Antibody variants against a bacterial DNA methyltransferase

The binder covers a helix, neighbouring strands and nearby loops on a bacterial DNA methyltransferase, a surface that mixes hydrophobic and charged side chains. The structures and binding effects described here come from computation rather than experiment.

Target sequence: MPSRDELMTRLAEVRDPEINMSIVELGLVYDIQAEENGDVLVTMTLTSPGCPLGPVIRGEAYAKLKEFPQVKDVDVQIVWNPPWDPRTMASEDVRMALGIW

Starting antibody Fv: VH: QVQLVQSGAEVKKPGASVKVSCRASGYSISFAEFSWVRQAPGQGLEWMGWIIPLGSAKDYSQKLQGRVTMTTDTSTNTVYMELRTLQSDDTAVYYCARGGEYDEGSSGSFGMAVWGQGTTVTVSS VL: DVVMTQSPLSLPVTLGQPASISCRSSQSLRRFSKYDNLNWFQQGPGQSPRRLIYKVSNRDSGVPDRFSGSGSGTDFTLKISRVEAEDVGVYYCMQEINLKYTFGGGTKVEIK

The two are predicted to dock like this:
């Protein structure tokens, strides 16, 4: 099984298509859990509850993690608690790019 | 209004292929997930796979892996399903369906909120 | 592979009476995730399927409040509080764990 860091690095390649920034750098990915049997769970959120891009982001995350041959199945769960707060959750580079202090 | 309009009925011989189209109107396919579902006469619903036109994300049911290909054409706002090496038990109505949007009470609701009218494919020797 | 088993297969009901449809999964639909991803669809005679309920109990827009869903884990129920003539058709449950979708075998509701 890939390490948590390897999974996160691959997941960082998924970008929010509206903002064009990594979902990992945006702070949208809350957790990744991987089991020895090849099952992976991504727990993440979206920038807002009405985001029309949720299915796209979820599907891209699924497809990116499935690129690992050891990964059997992937589940991607969208959660709203805690709510996304880019001031505390996004990387410094993203906050600077978005003008958030 | 949002609509999915599928191509017309087809009659095929065993061993042939069929390609069914599903054209969306009232929104862009780029931002949605699309599934294909078939229903043999008098039978239940069988999921075939999904595709997300933006990017390369797709997956097929294990039963149909190797015989099915799903593609998209964003310039015509159309998704496609091609099923190869047809046999008589592939006779069915084939539906496309678009996933719904997420809202606060709906984490992970990916399922088939809007459906096309169906395309009858008959495979006969 | 997740197998979805519905009961009954056929459900004749008197107009105005309640109806109850059961759906059972071969494994829990609440694995890692905190949500059960179980949906209900309705297919009237000669019509395309229509989603009624998503995530166990959430009615889609335009679905009458006489439809309600409940359950968790492996056991789920769709209830129609008072069956109307327009409710005739086949009802399917569907799971979406691991972005793989599996339908139940269907329950045919008809007026007797």
């Amino acid at each position: 099984m890939p390490s948590r860091d390897e999974l996160m690095t691959r997941l960082a390649e998924v970008r929010d298509p509206e903002i064009n920034m990594s979902i990992v750098e945006l702070g949208l990915v809350y957790d990744i859990q991987a089991e020895e049997n090849g099952d992976v769970l991504v727990t993440m959120t979206l920038t807002s509850p009405g985001c029309p891009l949720g299915p796209v982001i979820r599907g891209e995350a699924y497809a990116k993690l499935k690129e690992f041959p050891q990964v059997k199945d992937v589940d991607v769960q969208i959660v709203w608690n805690p709510p996304w707060d880019p001031r505390t959750m996004a990387s410094e580079d993203v906050r600077m790019a978005l003008g958030i202090w | 209004q949002v609509q999915l309009v599928q191509s017309g009925a087809e009659v095929k011989k065993p061993g042939a292929s069929v390609k069914v189209s599903c054209r969306a109107s009232g929104y862009s396919i780029s931002f949605a997930e699309f599934s294909w579902v078939r229903q043999a006469p008098g039978q239940g619903l069988e999921w075939m796979g999904w595709i997300i036109p933006l990017g390369s994300a797709k997956d097929y049911s294990q039963k149909l892996q190797g015989r099915v290909t799903m593609t998209t054409d964003t310039s015509t706002n159309t998704v496609y399903m091609e099923l190869r090496t047809l046999q008589s038990d592939d006779t069915a109505v084939y539906y496309c369906a678009r996933g719904g949007e997420y809202d606060e009470g709906s984490s992970g609701s990916f399922g088939m909120a809007v459906w096309g009218q169906g395309t009858t494919v008959t495979v006969s020797s | 592979d997740v197998v979805m088993t519905q009961s009954p297969l056929s459900l004749p009901v008197t107009l105005g009476q309640p109806a109850s449809i059961s759906c059972r999964s071969s494994q829990s639909l609440r694995r890692f995730s905190k949500y059960d991803n179980l949906n209900w669809f309705q297919q009237g005679p000669g019509q395309s399927p229509r989603r009624l309920i998503y995530k166990v109990s959430n009615r889609d827009s335009g679905v009458p409040d006489r439809f309600s869903g409940s359950g968790s884990g492996t056991d789920f129920t769709l209830k129609i509080s008072r069956v109307e003539a327009e409710d005739v058709g086949v009802y399917y449950c569907m799971q979406e764990i691991n972005l793989k979708y599996t339908f139940g075998g269907g329950t045919k509701v008809e007026i007797k």

Binder residues are marked HC (heavy chain) or LC (light chain), and unmarked residues belong to the target. Numbering runs sequentially along each chain. Each variant is built on the running best, initially the starting design, and compared with it.

1. Q: HC D59, in CDR-H2, only grazes the target's Y62. Is the HC D59→S variant predicted to bind more tightly?
A: No, predicted binding is essentially unchanged, and the starting design stays. Serine also grazes Y62, suggesting that the negative charge contributes little in this design.

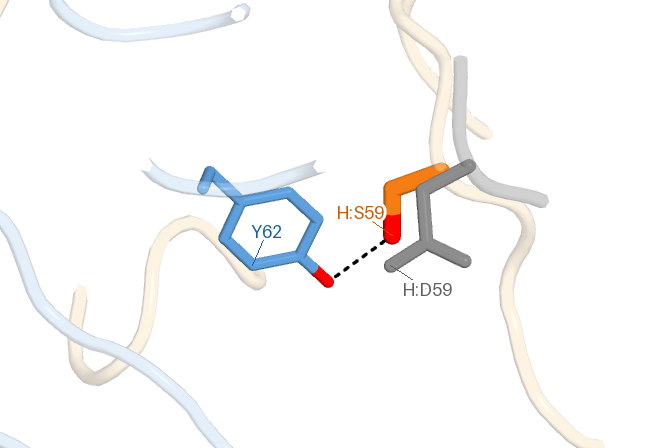
HC D59→S beside the target's Y62, with the old side chain gray, the new one orange and target residues blue. Each close-up shows one of several predicted models, with close polar atoms joined by dashes; the text follows the consensus of the predictions, so the two can differ.

2. Q: I only have budget for variants that improve binding. LC L99, in CDR-L3, rests against Y62. Does LC L99→M qualify?
A: It qualifies; predicted binding rises sharply, and this becomes the running best. Methionine keeps Y62 and adds R58 and V76. Its long, flexible chain probably fills the space between helix and strand better than branched leucine. Nearby, LC N98 gains a hydrogen bond to D39.

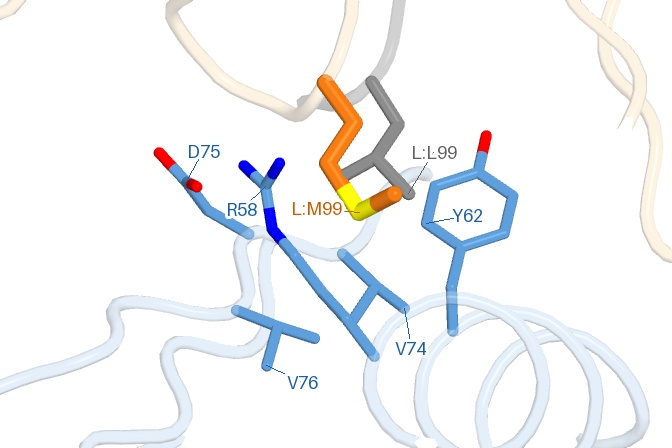
LC L99→M with the target's R58, Y62, V74, D75 and V76.

3. Q: LC F32, in CDR-L1, lies against Q33 and L41. Would you expect LC F32→L to help the binder engage the target?
A: Yes, it is predicted to help, and it is carried forward. Leucine touches the same residues, so the contacts do not explain the gain. A smaller hydrophobic side chain may settle more easily against these strands.

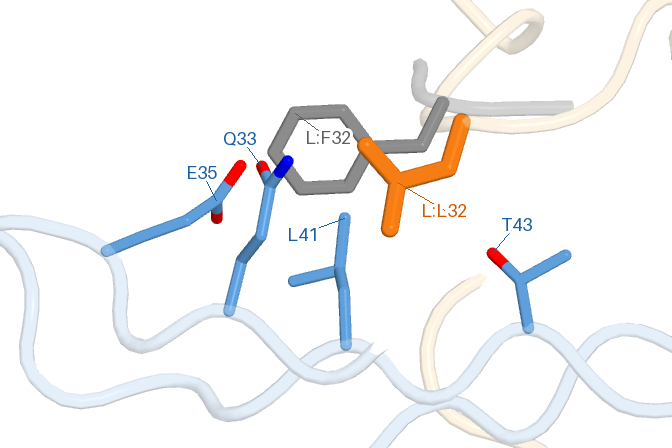
LC F32→L with the target's Q33, E35, L41 and T43.

4. Q: LC M99 contacts R58, Y62 and V76. Does LC M99→V bind more tightly than the running best?
A: No; predicted binding is much weaker, so methionine stays. Valine retains only Y62, and LC R31 loses E35 and L41. Reach seems to matter here, since both valine and leucine fall short of R58 and V76.

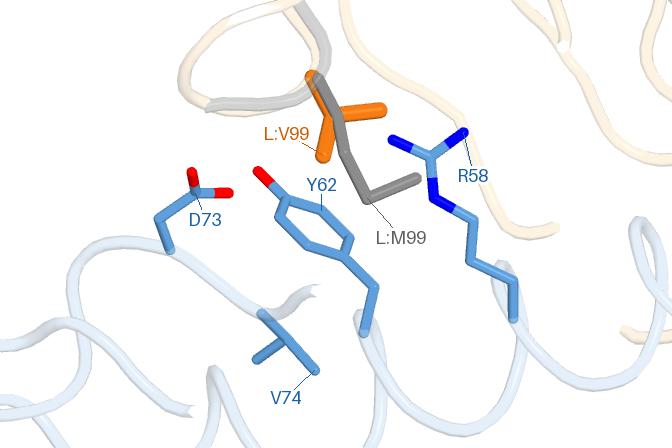
LC M99→V with the target's R58, Y62, D73 and V74, the old binder overlaid on the new pose.

5. Q: LC N98, in CDR-L3, hydrogen-bonds to D39, touches D73 and V74, and makes a backbone hydrogen bond with D75. Does LC N98→Y earn a place in the budget?
A: It doesn't; predicted binding goes down, and asparagine stays. Tyrosine preserves those contacts, but LC R31 loses L41 and its salt bridge to D75. The bulky ring may disturb that arginine.

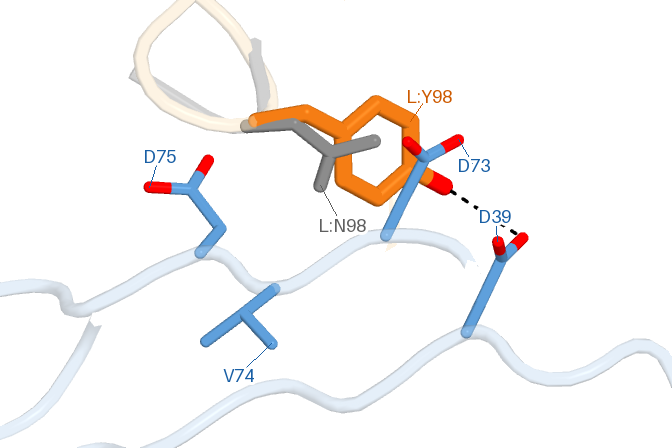
LC N98→Y with the target's D39, D73, V74 and D75.

6. Q: HC F31, in CDR-H1, leans on L53. Would you expect HC F31→Y to help?
A: No, engagement seems unaffected in the prediction, and phenylalanine stays. Tyrosine touches P52 and V56 as well as L53, but its hydroxyl probably has little to offer this nonpolar patch.

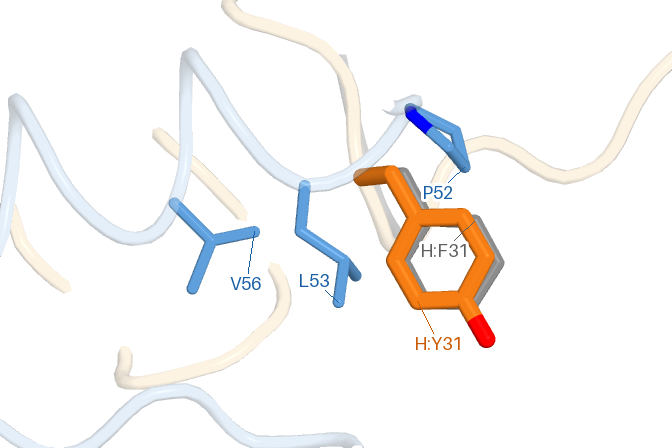
HC F31→Y with the target's P52, L53 and V56.

7. Q: HC I52, in CDR-H2, sits against P55 and V56 in the helix. Does HC I52→V bind more tightly?
A: Yes, it is predicted to, and it becomes the running best. Valine keeps both contacts, while HC E33 gains a salt bridge to R58 and LC Y35 meets V79. Trimming a methyl group may let the binder seat better while preserving the hydrophobic fit.

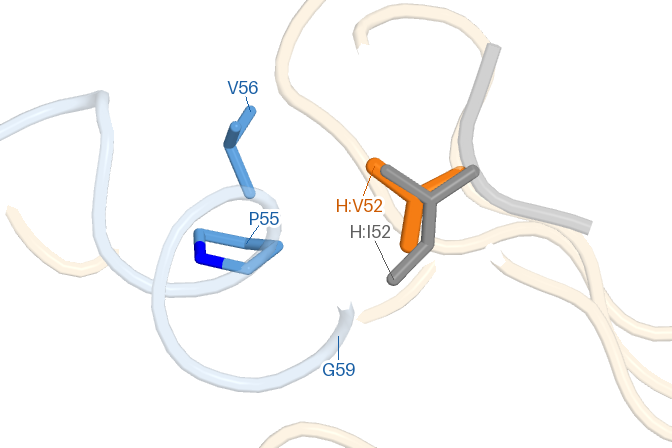
HC I52→V with the target's P55, V56 and G59.

8. Q: In the new running best, HC F31 touches P52, L53 and V56. Does HC F31→Y justify spending on this background?
A: It doesn't; predicted binding is flat, and phenylalanine is retained. Tyrosine covers the same residues, so either aromatic ring appears to serve.

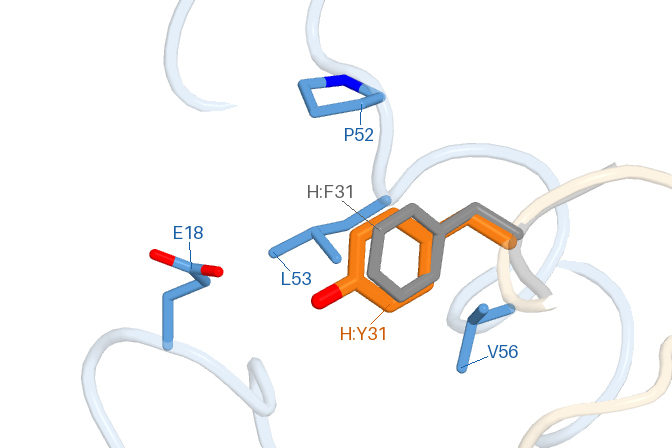
HC F31→Y with the target's E18, P52, L53 and V56.

9. Q: LC R31, in CDR-L1, forms salt bridges with E35, D39 and D75 and lies against L41. Would you expect LC R31→K to help?
A: No, it is predicted to hinder engagement, so arginine stays. Lysine keeps only the D39 bridge, and LC N98 loses its hydrogen bonds. Arginine's broad guanidinium group can probably span this acidic cluster in a way that lysine's single amine cannot.

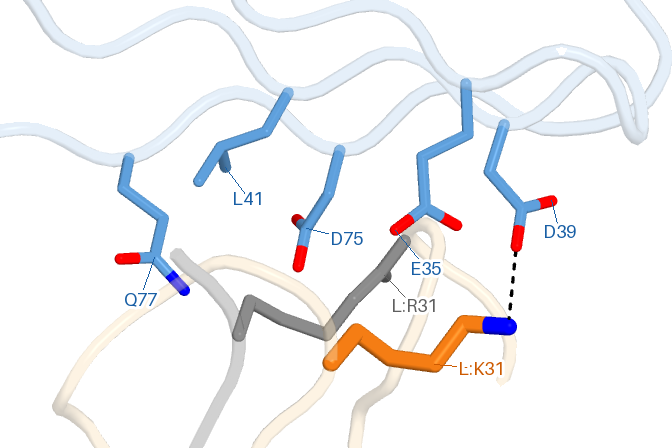
LC R31→K with the target's E35, D39, L41, D75 and Q77.

10. Q: HC G105, in CDR-H3, just brushes P49. Does HC G105→S bind more tightly?
A: No, computed binding is about the same, and glycine stays. Serine makes no lasting contact with the target, consistent with a position at the fringe of the interface.

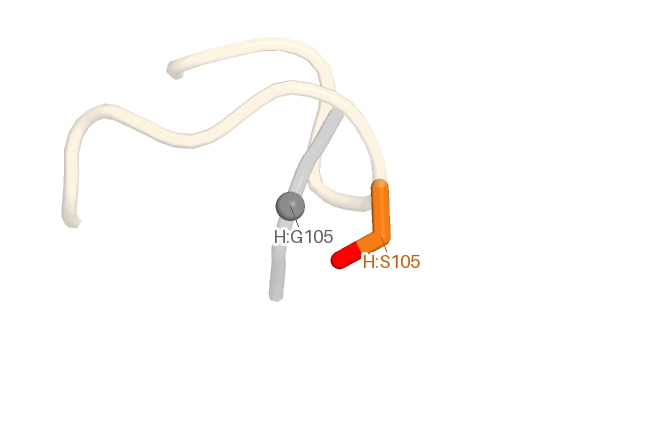
HC G105→S, the old binder overlaid on the new pose, with no target residue near enough to draw.

11. Q: HC V52 contacts P55 and V56. On my budget, does HC V52→P qualify?
A: It doesn't; predicted binding drops steeply, and valine stays. Proline leaves both residues and only skims G59, while HC A57 and HC D59 lose their helix contacts. Unlike valine or isoleucine, proline locks the backbone and lacks an amide hydrogen, which may distort CDR-H2.

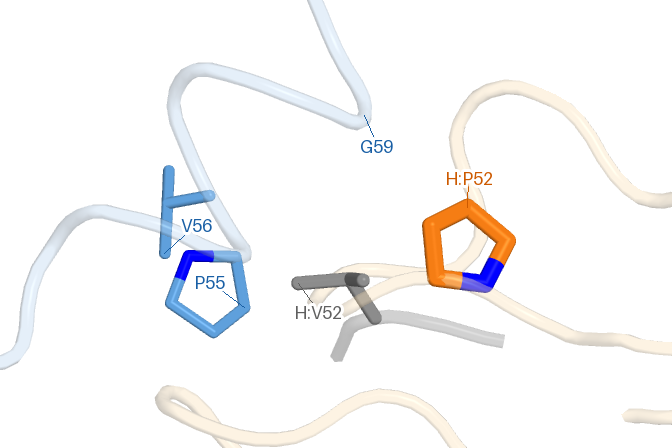
HC V52→P with the target's P55, V56 and G59.

12. Q: HC Y102, in CDR-H3, lies against L46, G54 and P55. Would you expect HC Y102→D to help?
A: No, modelled engagement seems unaffected, and tyrosine stays. Aspartate has no persistent target contact, and the bridge from HC E33 to R58 disappears. The contacts do not explain why this costs so little; the ring may contribute less than its position suggests.

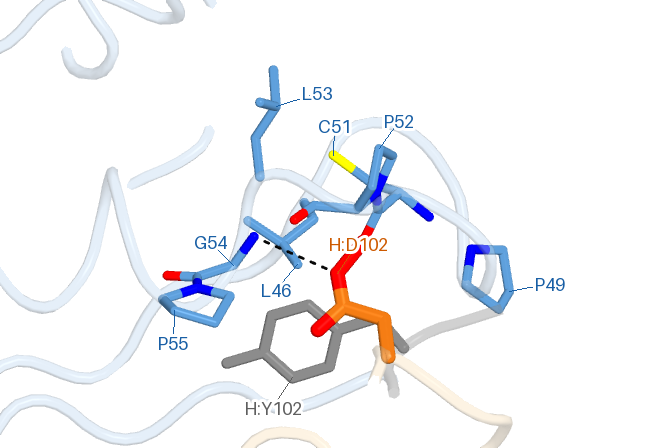
HC Y102→D with the target's L46, P49, C51, P52, L53, G54 and P55.

13. Q: HC E33, in CDR-H1, forms a salt bridge with R58. Does HC E33→M bind more tightly?
A: No; predicted binding is weaker, so glutamate stays. Methionine cannot pair with the charge and only brushes P55. HC F31 also loses V56, and HC V52 loses P55. Since the previous variant shed the same bridge without penalty, these wider shifts probably share the blame.

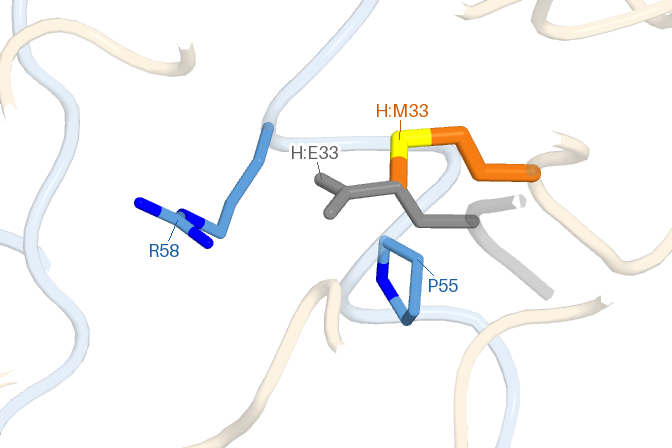
HC E33→M with the target's P55 and R58.

14. Q: LC N98 still hydrogen-bonds to D39 and D75 and touches D73 and V74. Is LC N98→V worth the budget?
A: It isn't; predicted binding goes down, and asparagine stays. Valine touches only D73, and LC R31 trades its E35 and D75 bridges for one to D73. Both valine and tyrosine cost that arginine its D75 bridge, suggesting that compact, polar asparagine supports the surrounding network.

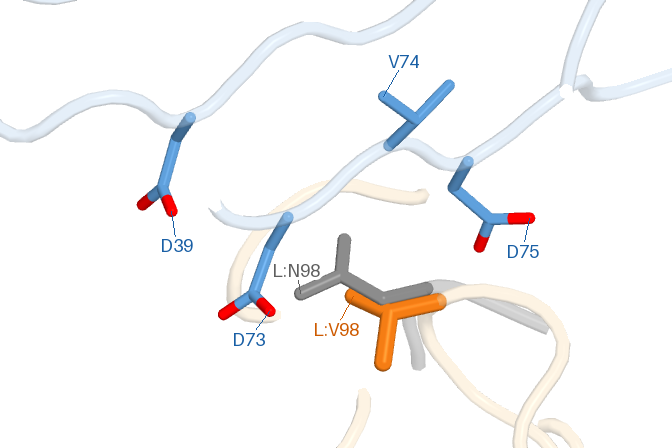
LC N98→V with the target's D39, D73, V74 and D75.

15. Q: HC D103, in CDR-H3, lightly touches P49 and G50. Would you expect HC D103→G to help?
A: No, predicted engagement is little changed, and aspartate stays. Glycine still skims P49, and HC S106 loses a backbone hydrogen bond to W80. This stretch of the loop appears to carry little of the interface.

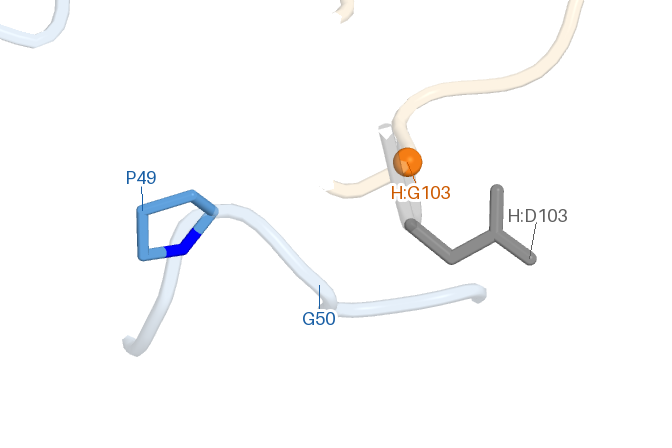
HC D103→G with the target's P49 and G50.

The best design overall is LC L99→M + LC F32→L + HC I52→V. It is predicted to bind far better than the start, with a confidently modelled interface.

Final sequence: VH: QVQLVQSGAEVKKPGASVKVSCRASGYSISFAEFSWVRQAPGQGLEWMGWIVPLGSAKDYSQKLQGRVTMTTDTSTNTVYMELRTLQSDDTAVYYCARGGEYDEGSSGSFGMAVWGQGTTVTVSS VL: DVVMTQSPLSLPVTLGQPASISCRSSQSLRRLSKYDNLNWFQQGPGQSPRRLIYKVSNRDSGVPDRFSGSGSGTDFTLKISRVEAEDVGVYYCMQEINMKYTFGGGTKVEIK

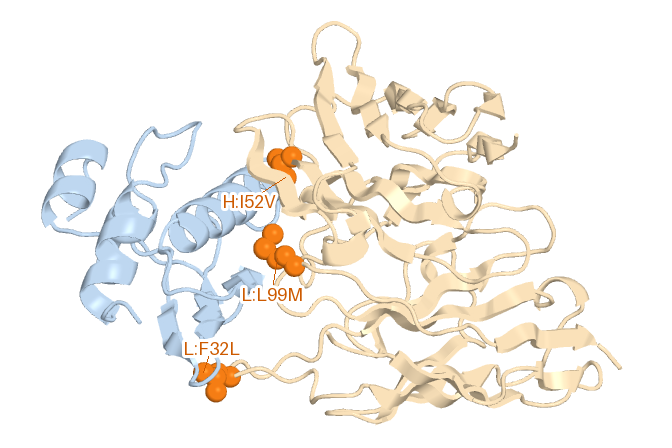
The whole final complex, with the target pale blue, the binder pale orange and side chains that differ from the start as orange spheres.

What does this target want from a binder? The predictions favor a long, flexible hydrophobic side chain at LC 99, reaching R58, Y62 and V76. Along the strands, they favor arginine at LC 31 for the acidic E35, D39 and D75, asparagine at LC 98, and leucine over phenylalanine at LC 32. Against the helix, they favor compact valine at HC 52 and glutamate at HC 33 facing R58, with either phenylalanine or tyrosine at HC 31.

HC 59, 102, 103 and 105 tolerate the replacements tried, without predicted gain. The predictions argue most strongly against valine at LC 99 and proline at HC 52, and also against lysine at LC 31, tyrosine or valine at LC 98, and methionine at HC 33.